Fitting a minibinder to the loops of an SCP domain

A site made mostly of loops poses an awkward chemical problem. Exposed backbone groups need hydrogen bond partners if water is displaced, while the nonpolar side chains scattered among them need a surface that matches their shape. Our target, an SCP domain-containing protein from the flowering plant group Mesangiospermae, presents such a site to a helical minibinder of 85 residues.

The target sequence is: MKSAVLTFTCMVGLLAHLHVVQAIDTPEKWVKLHNDVRAKVGVGPLRWNRTLENYAKNYAIKRSGDCELIHSHGPYGENIYWGQGEGVTDAAAAMRCWVDEEIDYYDYNANTCIDGKDCLHYTQIIWKNTVQVGCGMAQCTTVANKVFISCNYYPPGNFVGQRPY

The starting binder is: MNVPEKNFDLLKRLKAILKNGDGDVKEFIRDVKELIENGELTYTILESLKYESEEALDEIEEKGLDEDDPKTKKAIEAAEEVLEI

Predicted structure:
């Protein structure tokens, strides 16, 4: 069969694409990343919500033209992120940015961000009264290997003067 | 209006004051402070209000707008009040 050589070439390329696709962030992965953090501070788990997922996906597509970190100003809590390059364009990278870069800058006793650092991505993730999350990603249209990621939260957190937990 | 709608409305109202002189500055500031006192203002909106205020002051300075013009004077008043929150 003359197609055997062509089939091998397509399967090698397909296997490369399938390997990349196997790194895609599922709802289960997003929820686990959030709930591992929430468990550390003793707040209840989040559930995935498809309305929030669709909102986040649609907003990421809207921002993909410039990938600027501009909030949607909708009815949901919102964490936004962009990453460019290998290893920084997925859920784990967004969560490192939102949690690992911020957790040491949240002062629980004072209920404030310290040292002039943002901590509000982290406080939204651990917000006790938030019960649902949905996330989405879009490839930026003007810059190669750059993505915009949004997660949306309901009920929203990060009210001024309130404690996350 | 529900709490998310009240929060987004503030951003629209501030932009109207800053760009067109449309709105009462003292009434706007009172409404922002009341939402804070009631625990109903998000940090996202507060930071957006402050960002718009800084941008407005920067634009006035960059373009050399007449600070005695009534619209420009109102925009400065609103921006400075917001930044003090």
């Amino acid at each position: 069969m003359k197609s055997a050589v062509l089939t091998f070439t397509c399967m090698v390329g397909l296997l490369a694409h399938l390997h990349v696709v196997q790194a895609i962030d599922t709802p289960e992965k997003w929820v686990k990343l959030h709930n591992d953090v929430r468990a550390k501070v003793g707040v209840g788990p989040l559930r995935w919500n498809r309305t929030l997922e669709n909102y986040a996906k649609n907003y990421a597509i809207k921002r993909s033209g410039d990938c600027e970190l501009i909030h949607s100003h909708g009815p949901y809590g919102e964490n936004i992120y962009w990453g460019q390059g290998e290893g920084v364009t997925d859920a784990a990278a967004a969560m490192r940015c939102w949690v690992d870069e911020e957790i040491d800058y949240y002062d629980y006793n004072a209920n404030t961000c310290i040292d002039g650092k943002d901590c509000l991505h982290y406080t939204q993730i651990i917000w006790k009264n938030t019960v649902q999350v949905g996330c989405g990603m879009a490839q930026c249209t003007t810059v190669a290997n750059k993505v915009f990621i949004s997660c949306n939260y309901y009920p929203p957190g990060n009210f001024v003067g309130q404690r996350p937990y | 209006m529900n709490v998310p709608e009240k929060n987004f409305d503030l951003l629209k109202r501030l932009k109207a004051i800053l760009k067109n002189g449309d709105g009462d500055v003292k009434e706007f500031i009172r409404d922002v402070k009341e939402l804070i006192e009631n625990g109903e203002l998000t940090y996202t909106i507060l930071e957006s209000l402050k960002y718009e205020s800084e941008e407005a002051l920067d634009e006035i300075e960059e373009k050399g707008l007449d600070e005695d013009d009534p619209k420009t004077k109102k925009a400065i008043e609103a921006a400075e009040e917001v930044l003090e929150i």

All structures and binding changes here come from a model's predictions of the interface, with nothing measured in a lab.

At the start, the binder's first helix lies against the target's H73, P75 and F159. A binder loop and the beginning of the third helix follow the target from N158 to Q162, hydrogen bonding through their backbone, and that helix also reaches target H71 and L120. Each round mutates the best design so far, the incumbent, and is compared with it. Mutations are always in the binder.

Round 1 tries V3P, replacing a valine in the first helix that rests against the target's F159. The mutation is predicted to be harmless but brings no gain, so the incumbent stays. Proline makes no lasting contact with the target, which suggests that the valine's contact is worth little.

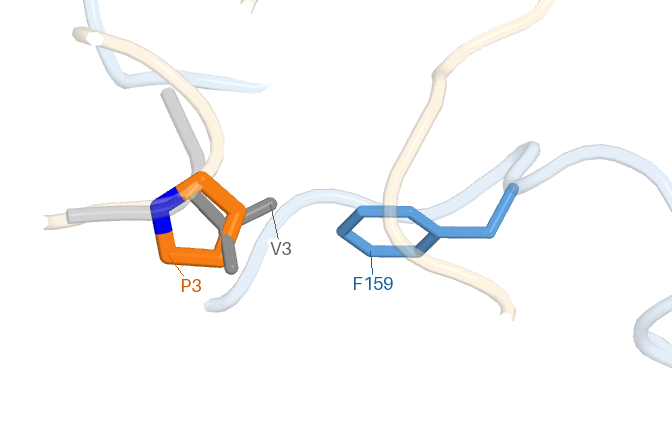
V3P beside target F159, with the old side chain in gray, the new one in orange and the target's residue in blue. The close-ups each come from a single predicted structure, whose polar contacts are dashed; some don't hold up in repeat predictions, and the text doesn't count them.

Round 2 pairs P4I with L11I in the first helix, where the proline touches target P75 and the leucine touches target H73. The variant ranks better and becomes the incumbent. I4 keeps the P75 contact and extends to the target's Y154 and P156, while I11 stays against H73. Elsewhere, binder Y51 meets target I70. Wider coverage of a nonpolar patch by I4 is a plausible reason, but neither mutation is tested alone, so the credit belongs to the pair.

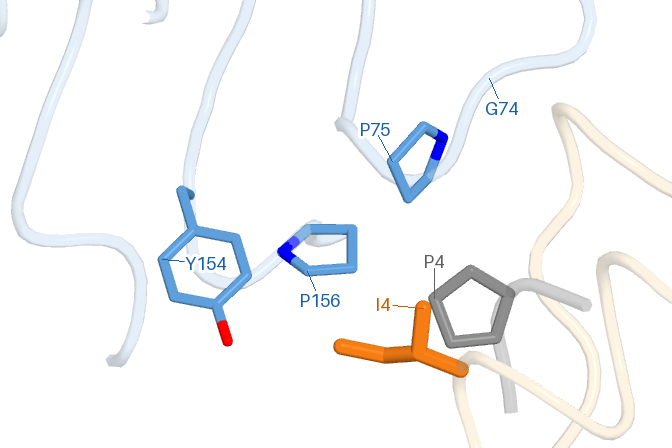
P4I with target residues G74, P75, Y154 and P156.

In round 3, D68N swaps an acid for an amide at a loop position with no stable contact to the target. Predicted binding is essentially unchanged, and D68 is retained. The asparagine finds no partner either, so this charge is probably too remote to matter.

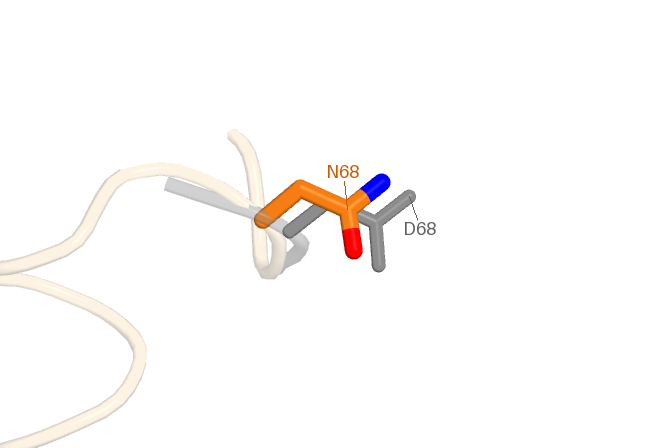
D68N, with no target residue near enough to be drawn.

Round 4 brings F8M to the first helix, where the phenylalanine lies against the target's H73 and G74. The modelled interaction gets stronger, and M8 is carried forward. Its contacts shift along the target loop to G74 and P75. Glycine leaves the backbone exposed, and a flexible methionine may follow that contour more closely than a rigid ring can.

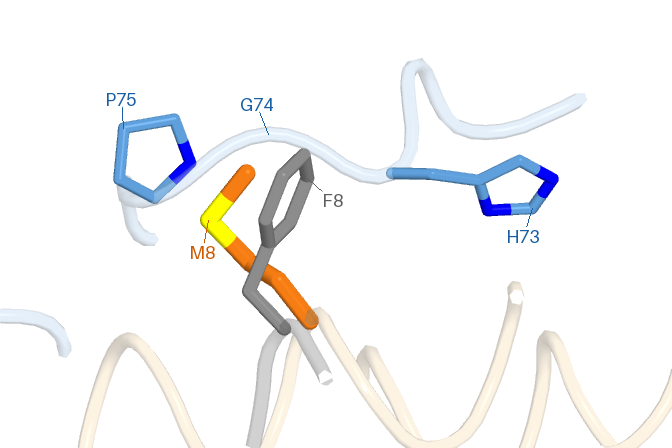
F8M with target residues H73, G74 and P75.

Round 5 combines T42D and Y43F where the binder loop enters the third helix. T42 touches target F159, while Y43 sits against target L120, N158 and V160 and shares a backbone hydrogen bond with N158. Together the mutations are predicted to be harmful, and both are dropped.

F43 preserves the tyrosine's contacts, but D42 only grazes target N158, F159 and V160. Binder V3 loses F159, although binder L41 and I45 gain contacts with target V160 and H73, respectively. A carboxylate may be a poor neighbor for the ring of F159, though the missing tyrosine hydroxyl could also contribute.

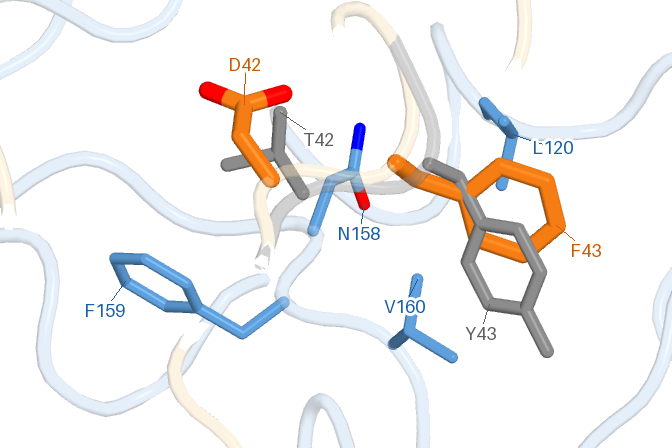
T42D and Y43F with target L120, N158, F159 and V160, the old binder overlaid on the new pose.

Round 6 applies V3P to the current incumbent, whose valine still touches target F159. The result is about level, and V3 remains. Proline again has no consistent partner, while binder I45 gains target H73 and binder I36 loses target V160. In both backgrounds, the contact from position 3 appears dispensable.

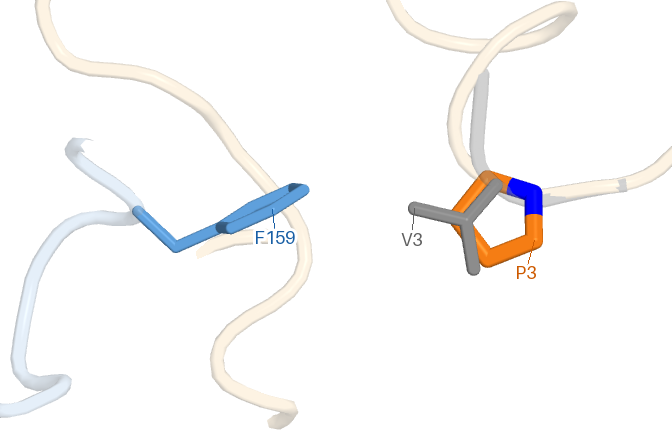
V3P next to the target's F159.

Round 7 tests Y43Q alone, changing the tyrosine that lies across the target's L120, N158 and V160. Predicted binding is weaker, so tyrosine stays. Glutamine reaches the same residues and keeps the backbone hydrogen bond to N158. The difference probably lies in the quality of the contact, since a slim polar amide covers leucine and valine less well than a broad aromatic ring.

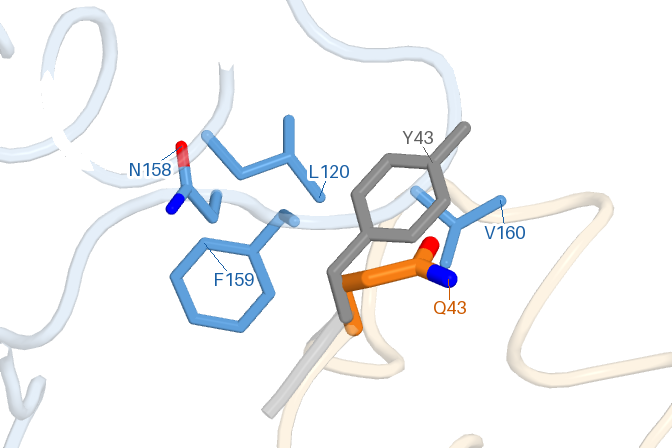
Y43Q among target residues L120, N158, F159 and V160.

Round 8 introduces E52L in the third helix, at a glutamate that only brushes target H73. This design ranks far better and takes over as the incumbent. Yet leucine also just skims H73, and the contact that is gained lies elsewhere, between binder T42 and target P156. The contacts do not explain so large a gain. Removing a charge at the rim might make that edge easier to bury, or let the binder settle slightly differently.

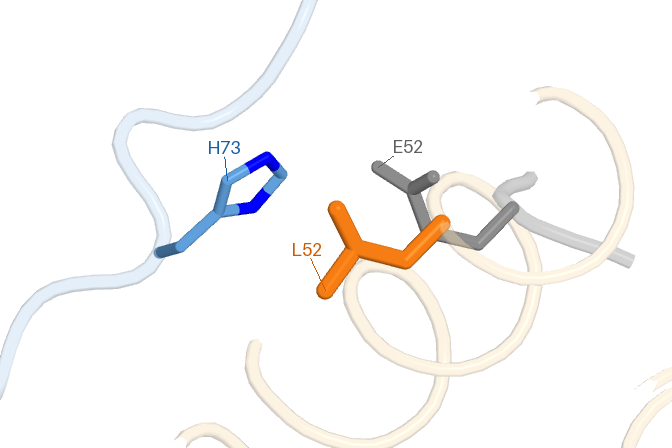
E52L near the target's H73.

Round 9 changes neighboring loop residues with E40P and L41I. E40 has only a glancing contact with target F159, and the backbone of L41 hydrogen bonds to that of target V160. The modelled interaction gets weaker, and the incumbent holds.

P40 now rests on F159, and I41 leans on V160 while keeping the backbone bond. Binder L52 also closes on target H73. However, binder I36 leaves V160, and binder G39 loses its backbone hydrogen bond to target Q162. Proline and the beta-branched isoleucine both restrict backbone shape, so the loop may gain local contacts at the expense of its wider fit.

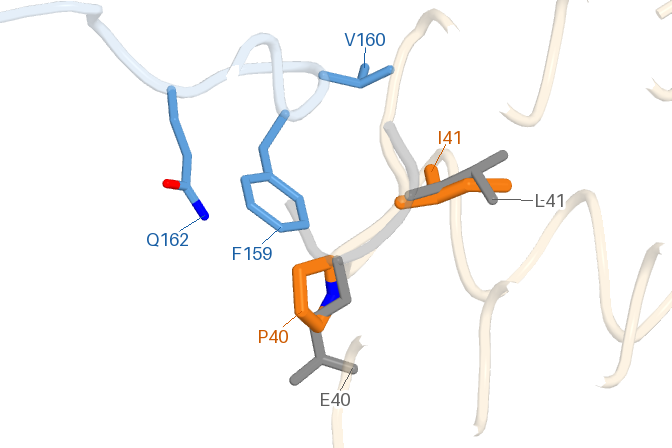
E40P and L41I with target residues F159, V160 and Q162.

In round 10, I4F replaces the first-helix isoleucine that spans the target's P75, Y154 and P156. The mutation is predicted to be highly damaging and is not kept. Of those partners, phenylalanine retains only Y154. Both side chains are hydrophobic, so shape is the likely issue: a large flat ring seems unable to sit against both prolines as isoleucine does.

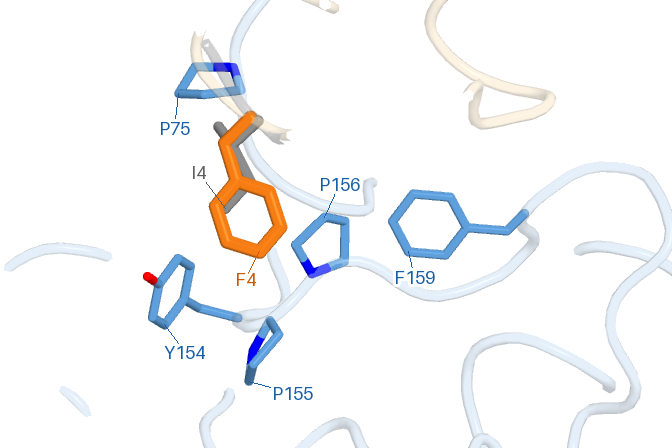
I4F with target residues P75, Y154, P155, P156 and F159.

Round 11 joins I36F in the second helix with G39D in the following loop. I36 touches target V160, and G39 hydrogen bonds through its backbone to target Q162. Predicted binding is much weaker, leaving the incumbent in place.

Both interactions survive, and D39 adds a contact with target G161. The losses are farther away, where binder I4 parts from target P75 and binder T44 from target H71. Extra bulk, or the loss of glycine's backbone freedom, may tilt the binder, but the two mutations cannot be judged separately.

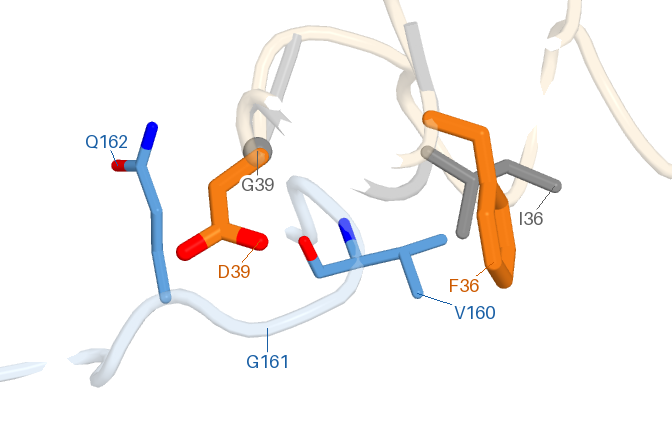
I36F and G39D with target residues V160, G161 and Q162.

Round 12 adds a methyl group through S48T, at a third-helix serine that both touches and hydrogen bonds to target H73. The variant ranks far worse, and serine stays. Threonine maintains both interactions with H73, but binder T44 loses target H71. That modest change hardly accounts for the size of the drop. Perhaps space is tight enough here that a branch nudges the helix away from the target's histidine loop.

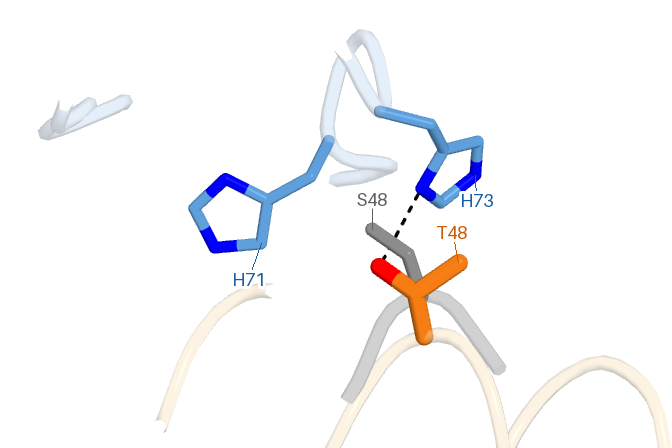
S48T with the target's H71 and H73.

Round 13 puts E40W and T42L into the binder loop. The glutamate grazes target F159, and the threonine sits against target P156 and F159. The modelled interaction becomes much weaker, so neither is adopted.

W40 now lies on F159, and L42 keeps the threonine's partners. Meanwhile, binder I4, I36 and T44 lose their respective contacts with target Y154, V160 and H71. Such scattered losses suggest that larger side chains around F159 prop the rest of the interface open.

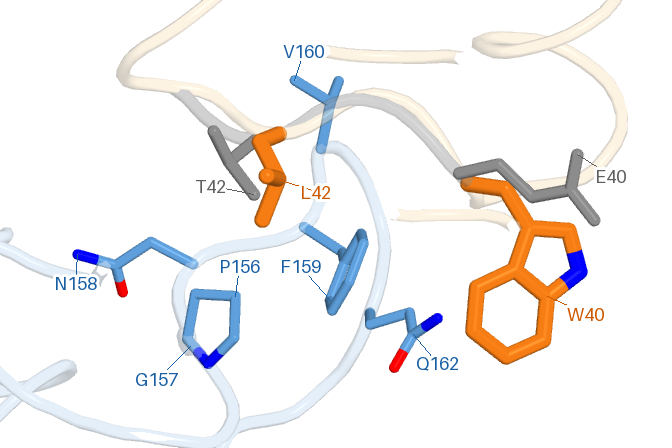
E40W and T42L with target residues P156, G157, N158, F159, V160 and Q162.

Round 14 tries Y43W, at the tyrosine covering target L120, N158 and V160. Tryptophan is predicted to be tolerated, with no clear advantage, and the incumbent keeps Y43. The new residue has the same partners and the same backbone bond to N158. Set beside the glutamine result, this suggests that a broad aromatic surface matters and that the tyrosine hydroxyl itself is not essential.

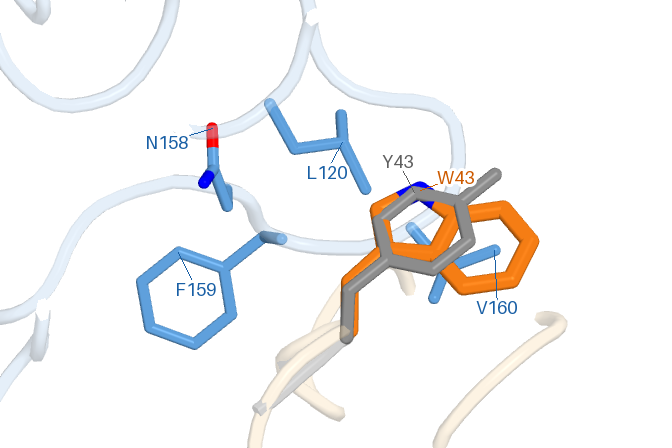
Y43W among target residues L120, N158, F159 and V160.

Round 15 shortens two side chains with I36V and T42S. The isoleucine contacts target V160, and the threonine contacts target P156 and F159. The pair is predicted to be very harmful and is set aside. V36 scarcely reaches V160, and S42 makes only faint contact with target N158, F159 and V160. Each mutation removes a methyl group, and the resulting looseness probably explains the decline, though either could bear most of the blame.

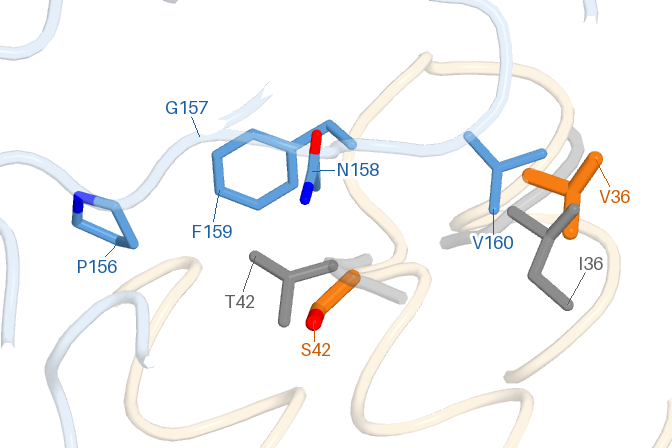
I36V and T42S with target residues P156, G157, N158, F159 and V160.

The best design overall is the incumbent from round 8, carrying P4I, F8M, L11I and E52L. It ranks far better than the start, and its interface is predicted with confidence.

Its sequence is: MNVIEKNMDLIKRLKAILKNGDGDVKEFIRDVKELIENGELTYTILESLKYLSEEALDEIEEKGLDEDDPKTKKAIEAAEEVLEI

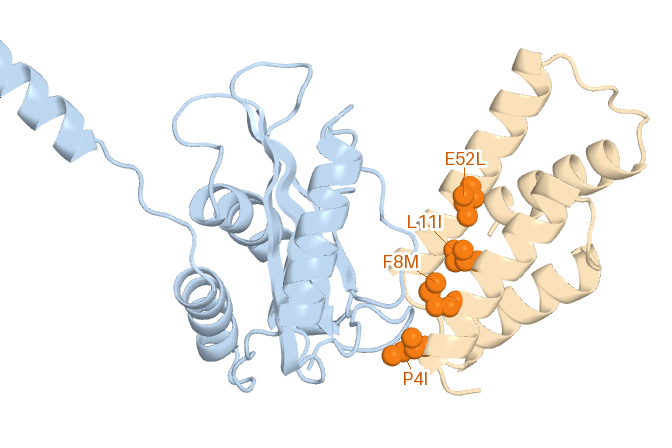
The whole final complex, with the target in pale blue, the binder in pale orange and the side chains that differ from the start as orange spheres.

For this target, the predictions favor a binder that matches backbone with backbone and surrounds that pairing with closely fitted side chains. Binder L41 and Y43 hydrogen bond to the backbone of target V160 and N158, and the backbone of binder G39 bonds to target Q162. Position 43 does best with tyrosine or tryptophan over the target's L120 and V160. Nearby, the preferred combination is binder I36 against target V160 and binder T42 against target P156 and F159, although these positions are only varied in double mutants.

In the first helix, the predictions favor medium-sized nonpolar residues: isoleucine at 4 for the target's P75, Y154 and P156, methionine at 8 for its G74 and P75, and isoleucine at 11, tested only alongside I4, for its H73. In the third helix, they prefer a small serine at 48 to hydrogen bond with that histidine, and leucine over glutamate at 52, while binder T44 and Y51 cover target H71 and I70. Binder positions 3 and 68 appear to matter little.

The changes to avoid, by these predictions, are phenylalanine at 4, glutamine at 43, threonine at 48, and paired mutations that enlarge, trim, stiffen or add acid to the stretch from 36 to 42. Several of those pairs gain a contact locally while losing others, so each side chain is best judged by how the whole binder sits.